User: The target is UPF0235 protein CL505_02735 from Actinomycetota: MPPPEPFRFPVRIRPRARSEHVGGTWGPDGVLLAAVQAPAVDGKANKAVLRALATALEISRRNLRIVGGERSRDKLVEVADPPVDMSERLGQLLSI
The starting antibody Fv is: VH: QVQLQQSGPRLVRPSQTLSLTCAISGDSITNLGRIWSWIRQSPSRGLEWLGRTLFIMGWKNDYAVSVKSRITVNPDTSRNQFTLQLNSVTPEDTALYYCARADFFNKAFDIWGQGTLVTVSS VL: QSALTQPASVSGSPGQSITISCTGTSSDFRNLENVSWYQQHPDKAPKVLLYEDSRRPSGVSSRFSGSKSGNTASLTISGLQAEDQADYHCSSESKKIGFVFGGGTKLTVL

Predicted starting complex, target first:
């Protein structure tokens, strides 16, 4: 059986937040917001964002990676082997 | 080496449609994280962002409120270019028009076309 | 006019440092986001000097530095040189409007 196509989506991060939160949108582009407590140094915010996204989307962390914007607050995240309802899961987070 | 080459008419009559083309070389219009924009410049308004197209999970367009009712930006993947159409122009649309690439991640306009001075008059 | 206000002109002498401000004028710009700065010489397209408030692209001199606090961003040019004479534009991202450019500042090197 052929592997499912990767699923990609943009995310805006806020490092050094008071609490972790994944949901809602930033800007006219409707980009998913992810707030993490980790600072934006040495990839700490990136690791925290992937863990937070994995939890919020109910996806294994090993299936998530940043494919663009590693040093930016605007990132592109890829989901390997996405669940069939990937778009629905993301949509629920965007509407928070 | 990325370059944006503009083409289109330099004189447009009032009430007509202004149409410009931006051809991309050294990059692909569908490359992830690229934003393709039109920006104009005039003495009275300075630099003014007009609108953009970008390819993330399909094509998405966003337009400045000031021109939203009159503007269309169209990508053309087969020719690796994008166009500006601005309907119902008036002399206030006279400006130097630029196409520009921005990086979705850092939001900087890092590559600009050469500019096209468009005059709207009878 | 513009939601981002810049001084119309500034001047300085070779070797001095100068600062150009960029200030939000509405509630939408109480905290500026993703501030960029562009240099534009006569009859040329703008060239990005700084992005993400203070980051420099490869090839841009470290004489150009940026800072941001609340509704105000600043471009500082140290060791002013004759070739720095140009127009300077700021931009910022807004939740409601998208990208907005400031009105521009003409820098004269005397």
């Amino acid at each position: 059986m052929p592997p499912p196509e990767p699923f990609r989506f943009p995310v805006r991060i806020r490092p050094r937040a008071r609490s972790e939160h994944v949901g809602g949108t930033w800007g006219p582009d409707g980009v998913l917001l992810a707030a993490v407590q980790a600072p934006a140094v040495d990839g700490k915010a990136n690791k925290a964002v992937l863990r937070a996204l994995a939890t919020a989307l109910e996806i294994s962390r090993r299936n998530l990676r940043i494919v663009g914007g590693e040093r930016s607050r605007d990132k592109l995240v890829e989901v390997a082997d996405p669940p069939v309802d990937m778009s629905e899961r993301l949509g629920q987070l965007l509407s928070i | 080496q990325v370059q944006l080459q503009q083409s289109g008419p330099r004189l447009v009559r009032p009430s007509q449609t202004l149409s410009l083309t931006c051809a991309i070389s050294g990059d692909s219009i569908t490359n992830l994280g690229r934003i393709w924009s039109w920006i104009r410049q005039s003495p009275s308004r300075g630099l003014e962002w007009l609108g953009r197209t970008l390819f993330i999970m399909g094509w998405k367009n966003d337009y400045a409120v000031s021109v939203k009712s009159r503007i269309t930006v169209n990508p053309d993947t087969s020719r690796n270019q994008f166009t500006l159409q601005l309907n119902s122009v008036t002399p206030e649309d006279t400006a130097l028009y630029y196409c520009a690439r921005a990086d979705f991640f850092n939001k900087a306009f890092d590559i600009w076309g050469q500019g096209t001075l468009v005059t709207v008059s009878s | 006019q513009s939601a981002l206000t810049q001084p119309a002109s500034v001047s300085g002498s070779p070797g001095q440092s100068i600062t150009i401000s960029c200030t939000g004028t509405s509630s939408d710009f109480r905290n500026l986001e993703n501030v960029s700065w562009y240099q534009q010489h006569p009859d040329k397209a703008p060239k990005v000097l700084l992005y993400e408030d203070s980051r420099r692209p490869s090839g841009v001199s470290s004489r150009f530095s940026g800072s941001k606090s609340g509704n105000t961003a600043s471009l500082t040019i140290s060791g002013l040189q004759a070739e720095d004479q140009a127009d300077y534009h700021c931009s910022s991202e807004s939740k409601k409007i998208g990208f907005v450019f400031g009105g521009g500042t003409k820098l004269t090197v005397l």

Advisor: Every structure and outcome here is a computed prediction, with no lab measurement behind it.

User: Number each chain sequentially, with H: for heavy, L: for light and no prefix for the target. Is binding lost with E to Y at position L:52 and G to A at L:98?

Advisor: No, a large gain is predicted, and this design becomes the parent. In CDR-L2, L:E52 only grazes R71 and S72, whereas tyrosine lies against S72 and R73 and hydrogen-bonds to the R73 backbone. L:N34 also gains a hydrogen bond to D74. Position L:98 just brushes P28 either way, so tyrosine seems the likelier contributor, though neither change is tested alone.

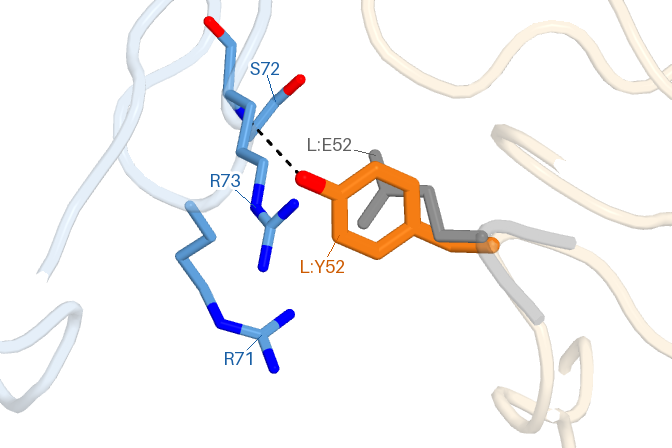
E to Y at L:52 beside R71, S72 and R73, with the old side chain gray, the new one orange and target residues blue. Here and below, any dashes link polar atoms that lie close in one sampled model; the description keeps to bonds found in a majority of the models.

User: True or false: N to R at position H:61 with F to I at H:104 would cost some binding.

Advisor: True, predicted binding falls. In CDR-H3, H:F104 rests on P10, V31 and D74, while isoleucine only skims D74 and L76. Arginine at H:61 loses a faint contact with D29. The missing ring may matter more, but the effects are entangled.

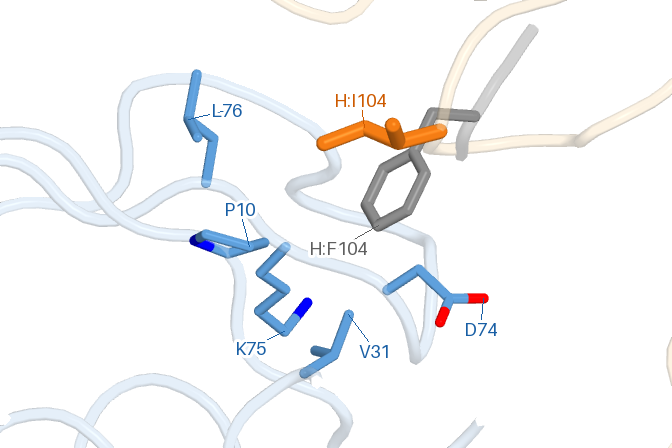
F to I at H:104, with P10, V31, D74 and L76.

User: Is binding preserved, improved, or reduced following F to L at position H:104 and E to H at L:33?

Advisor: Greatly reduced in the prediction, with no reliable placement of the binder. In the parent, L:E33 of CDR-L1 forms a salt bridge with R12 and touches W26. A mostly neutral histidine would probably forfeit that charge pair, while leucine removes the ring beside P10.

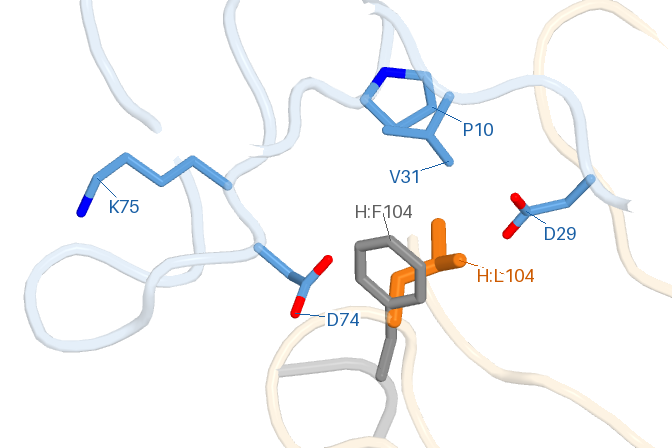
F to L at H:104, with P10, D29, V31 and D74.

User: Were the binder to carry F to L at position H:104 and N to L at L:34, how would it fare?

Advisor: Likely far worse than the parent. Leucine at H:104 loses P10 and V31, and neighbouring H:F105 loses D74. L:L34 trades the hydrogen bond to D74 for contact with R12. Either change could be responsible.

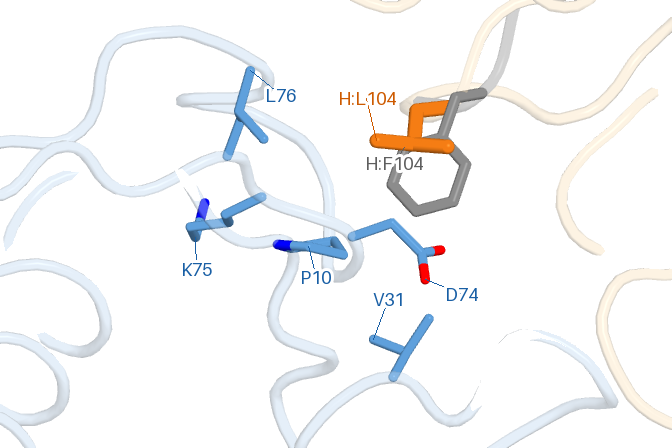
F to L at H:104, with P10, V31, D74 and L76.

User: Is binding lost with L to G at position H:32?

Advisor: Yes, predicted binding declines sharply. This CDR-H1 leucine leans on L76 in a target strand, and glycine has no side chain to replace it. H:I56, H:M57 and H:F104 also lose contacts, suggesting that the surrounding patch loosens.

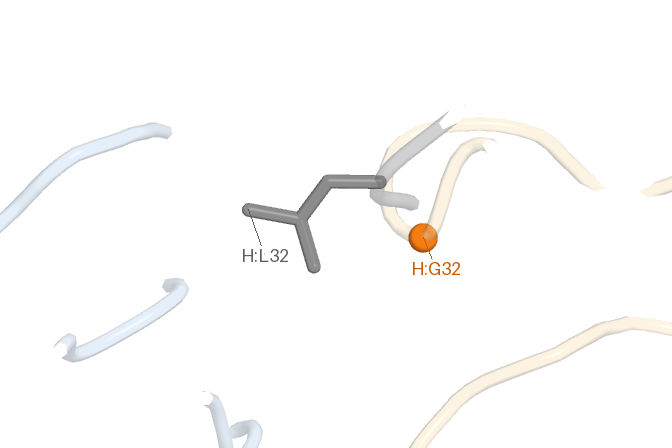
L to G at H:32, with the old binder laid onto the new pose.

User: True or false: E to W at position L:93 with S to V at L:94 would cost some binding.

Advisor: True, a large loss is predicted, and no dependable pose emerges. In the parent's CDR-L3, L:E93 forms a salt bridge with R12, while L:S94 hardly reaches W26. Losing that bridge and adding bulk plausibly outweigh any relief of repulsion between L:E93 and D74.

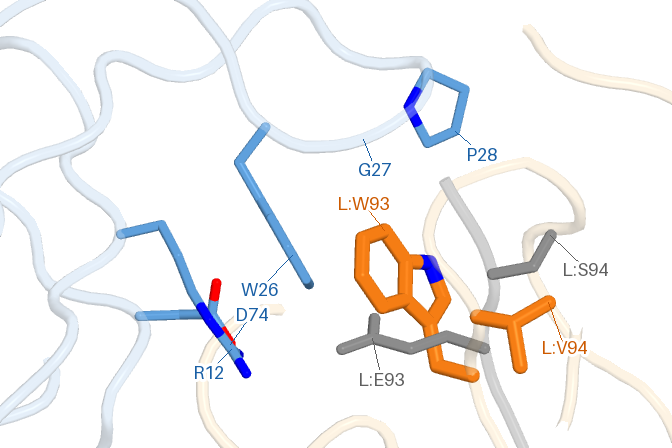
E to W at L:93 and S to V at L:94, with R12, W26 and D74.

User: Is binding preserved, improved, or reduced following G to K at position H:33 and F to Y at H:104?

Advisor: Improved in the prediction, and both changes enter the parent. Lysine hydrogen-bonds to the V67 backbone, where glycine has no stable contact. Tyrosine keeps an aromatic ring on P10, though packing against V31 and D74 fades. The new bond may explain the gain, but the pair shares the credit.

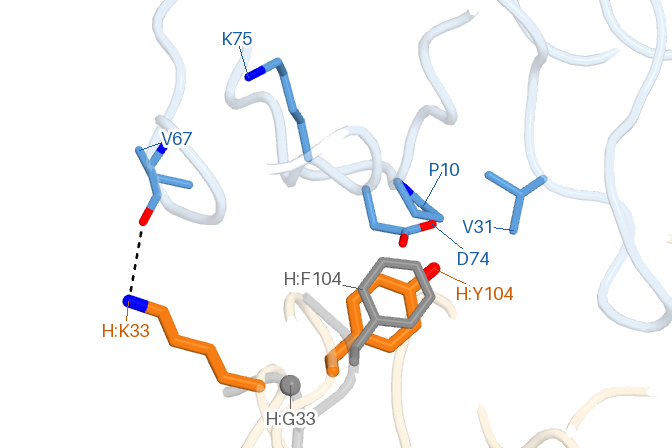
G to K at H:33 and F to Y at H:104, with P10, V31, V67 and D74.

User: How would the binder fare with F to L at position H:105?

Advisor: Likely far worse than the parent, with no trustworthy pose. This CDR-H3 phenylalanine lies across G68, G69, D74, K75 and L76 and makes a backbone hydrogen bond to S72. Glycines leave the target backbone exposed, and a flat ring probably covers it better than branched leucine.

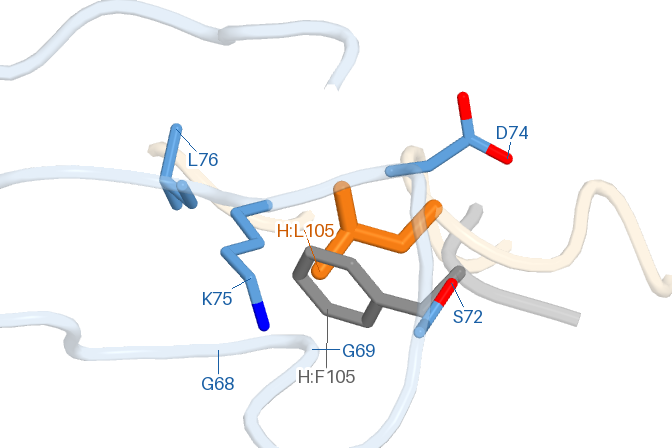
F to L at H:105, with G68, G69, S72, D74, K75 and L76.

User: Is binding lost with K to Y at position L:95?

Advisor: No, predicted binding is preserved, and the parent keeps its lysine. Both side chains rest against W26, which seems to accept either lysine's hydrocarbon stem or a ring at this CDR-L3 position.

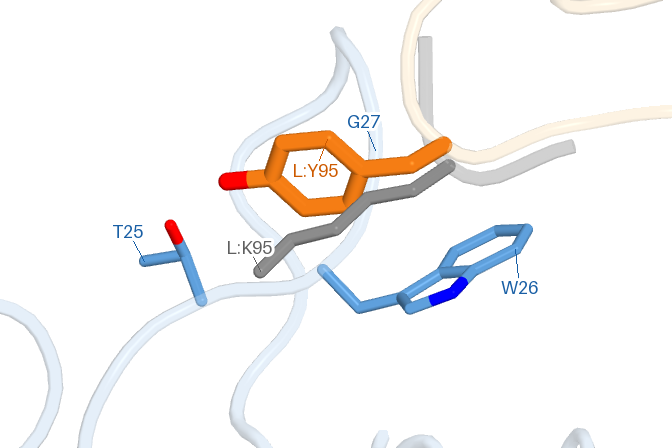
K to Y at L:95, with T25, W26 and G27.

User: True or false: I to F at position H:56 with K to Y at L:95 would cost some binding.

Advisor: True, modelled binding drops. In CDR-H2, H:I56 touches P10 and L76, but phenylalanine keeps only P10. L:Y95 retains W26 and adds G27. Since that tyrosine is neutral alone, a poorer fit at H:56 is the likely cause.

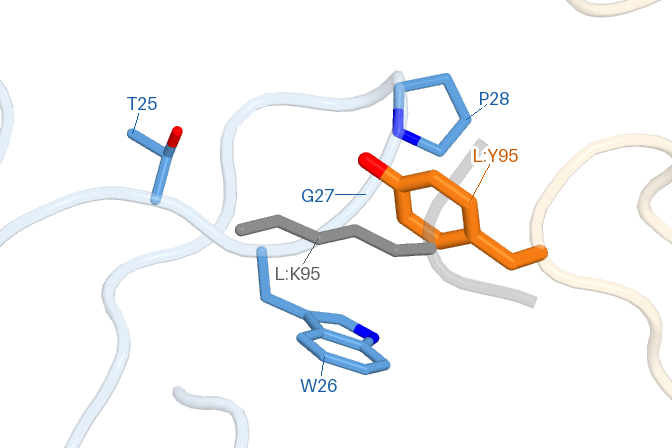
K to Y at L:95, with W26, G27 and P28.

User: Is binding preserved, improved, or reduced following L to D at position H:54?

Advisor: Much reduced, by prediction. The CDR-H2 leucine grazes D29, while aspartate makes no lasting contact, perhaps because the two acids repel. Contacts shift elsewhere: H:K60 gains a hydrogen bond to the D29 backbone, but H:L32 loses L76, H:I56 loses P10 and H:M57 loses F7.

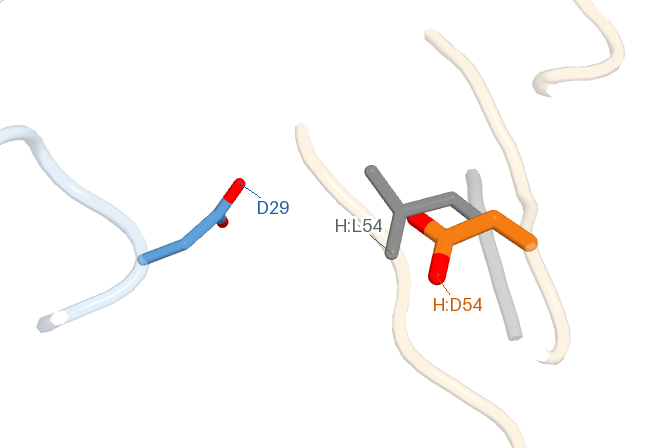
L to D at H:54, with D29.

User: Were the binder to carry K to N at position H:33, how would it fare?

Advisor: Likely far worse than the parent. The hydrogen bond to the V67 backbone disappears, leaving only a glancing contact with L76. Asparagine can donate hydrogen bonds, but is presumably too short to make this one.

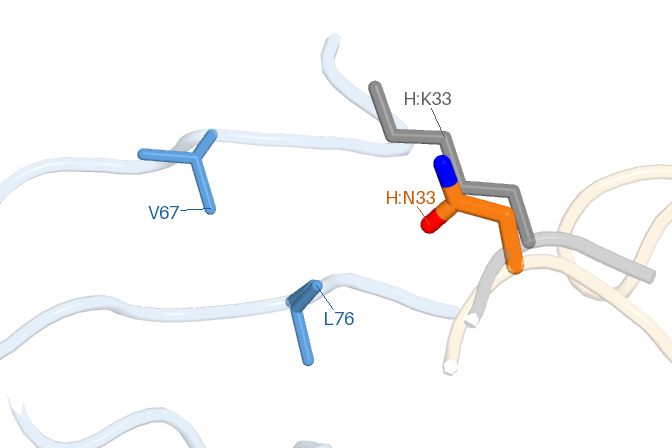
K to N at H:33, with V67 and L76.

User: Is binding lost with M to W at position H:57 and K to H at H:107?

Advisor: Yes, predicted binding declines steeply. Tryptophan in CDR-H2 meets the same F7, F9, P10 and L90 as methionine, and H:107 in CDR-H3 only brushes D74 either way. These contacts don't explain the loss.

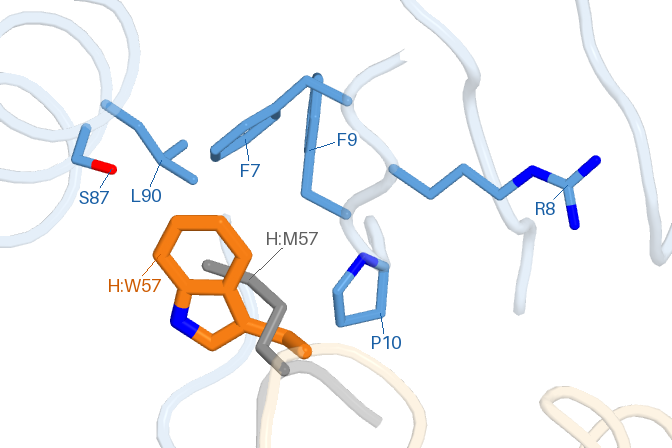
M to W at H:57, with F7, F9, P10 and L90.

User: True or false: Y to R at position H:104 would cost some binding.

Advisor: True, the computed loss is large, and the binder's placement becomes uncertain. Tyrosine sits against P10, and proline favors aromatic partners. A flexible, charged arginine is probably a poor substitute.

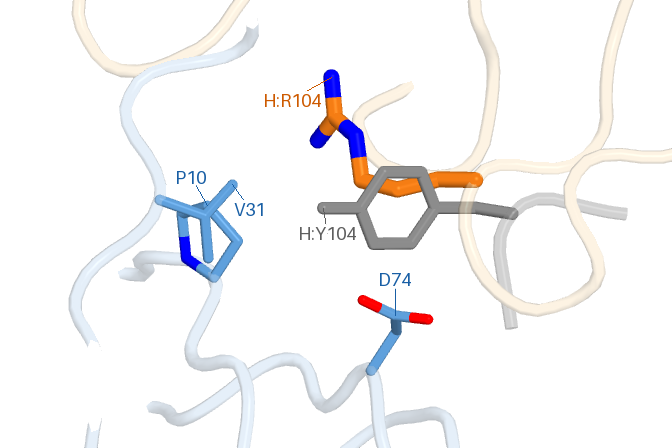
Y to R at H:104, with P10, V31 and D74.

User: Is binding preserved, improved, or reduced following I to T at position H:56 and R to H at L:55?

Advisor: Strongly reduced in the prediction. The smaller, polar threonine loses P10 and L76. In CDR-L2, L:R55 lies against R71 and hydrogen-bonds to its backbone despite their like charges, and histidine keeps neither contact. Both losses may contribute.

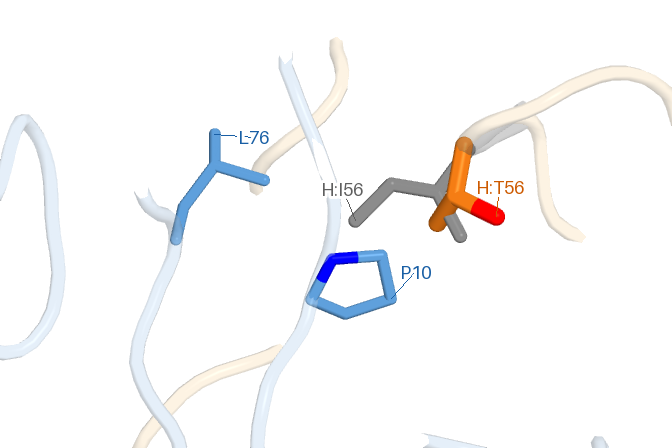
I to T at H:56, with P10 and L76.

User: How would the binder fare with L to D at position H:32?

Advisor: Likely better than the parent, which this design replaces. Aspartate keeps leucine's contact with L76 and adds a salt bridge to R8. That suggests this position benefits from serving both a nonpolar neighbour and a positive one, neither of which glycine reaches.

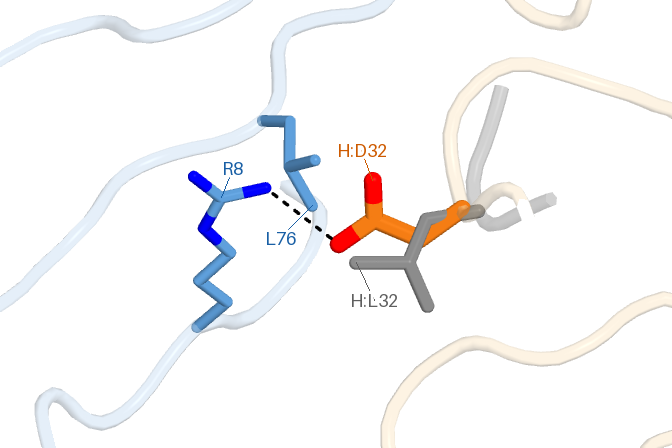
L to D at H:32, with R8 and L76.

User: Is binding lost with Y to L at position H:104 and K to L at H:107?

Advisor: Yes, predicted binding declines heavily, with no reliable pose. In this parent, H:K107 forms a salt bridge with D74, which leucine cannot make. H:Y104 now only skims P10, V31 and D74, though losing its ring may still contribute.

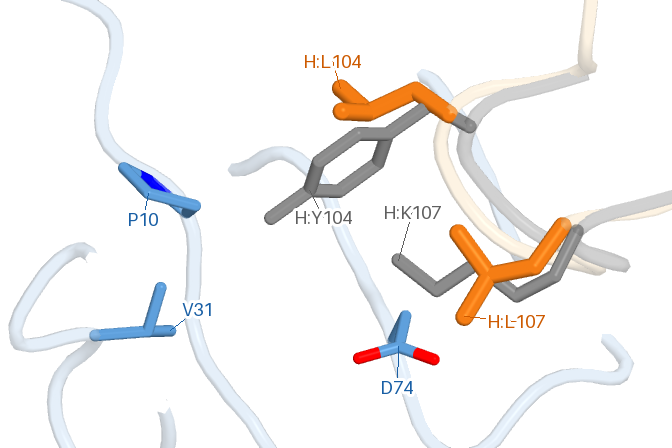
Y to L at H:104 and K to L at H:107, laid onto the parent's pose beside P10, V31 and D74.

User: Which design is best overall?

Advisor: The one adding L to D at H:32, which also carries H:K33, H:Y104, L:Y52 and L:A98. It is predicted to bind far better than the start, with a confidently modelled interface.

Its sequence is: VH: QVQLQQSGPRLVRPSQTLSLTCAISGDSITNDKRIWSWIRQSPSRGLEWLGRTLFIMGWKNDYAVSVKSRITVNPDTSRNQFTLQLNSVTPEDTALYYCARADYFNKAFDIWGQGTLVTVSS VL: QSALTQPASVSGSPGQSITISCTGTSSDFRNLENVSWYQQHPDKAPKVLLYYDSRRPSGVSSRFSGSKSGNTASLTISGLQAEDQADYHCSSESKKIAFVFGGGTKLTVL

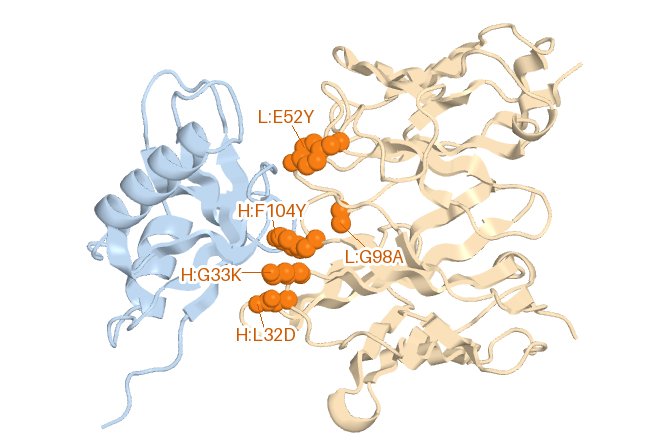
The final complex, with the target pale blue, the binder pale orange and side chains that differ from the start as orange spheres.

User: What does this target want from a binder?

Advisor: The predictions favor aromatic rings in CDR-H3: phenylalanine at H:105 over G68, G69 and D74 through L76, and tyrosine or phenylalanine at H:104 near P10. In CDR-H1, they favor aspartate at H:32 for R8 and lysine's long reach at H:33 for the V67 backbone.

With less certainty, since the evidence comes from paired changes, they favor nonpolar H:I56 and H:M57 around P10, and L:Y52 and L:R55 bonding to the backbone of the R71 to R73 loop. The same goes for acids at L:33 and L:93 facing R12, and lysine at H:107 facing D74. Position L:95 accepts lysine or tyrosine against W26.

They disfavor designs lacking either CDR-H3 ring, glycine at H:32, asparagine at H:33, and aspartate at H:54 beside D29. Larger rings at H:56 or H:57 appear only in designs predicted to fare worse.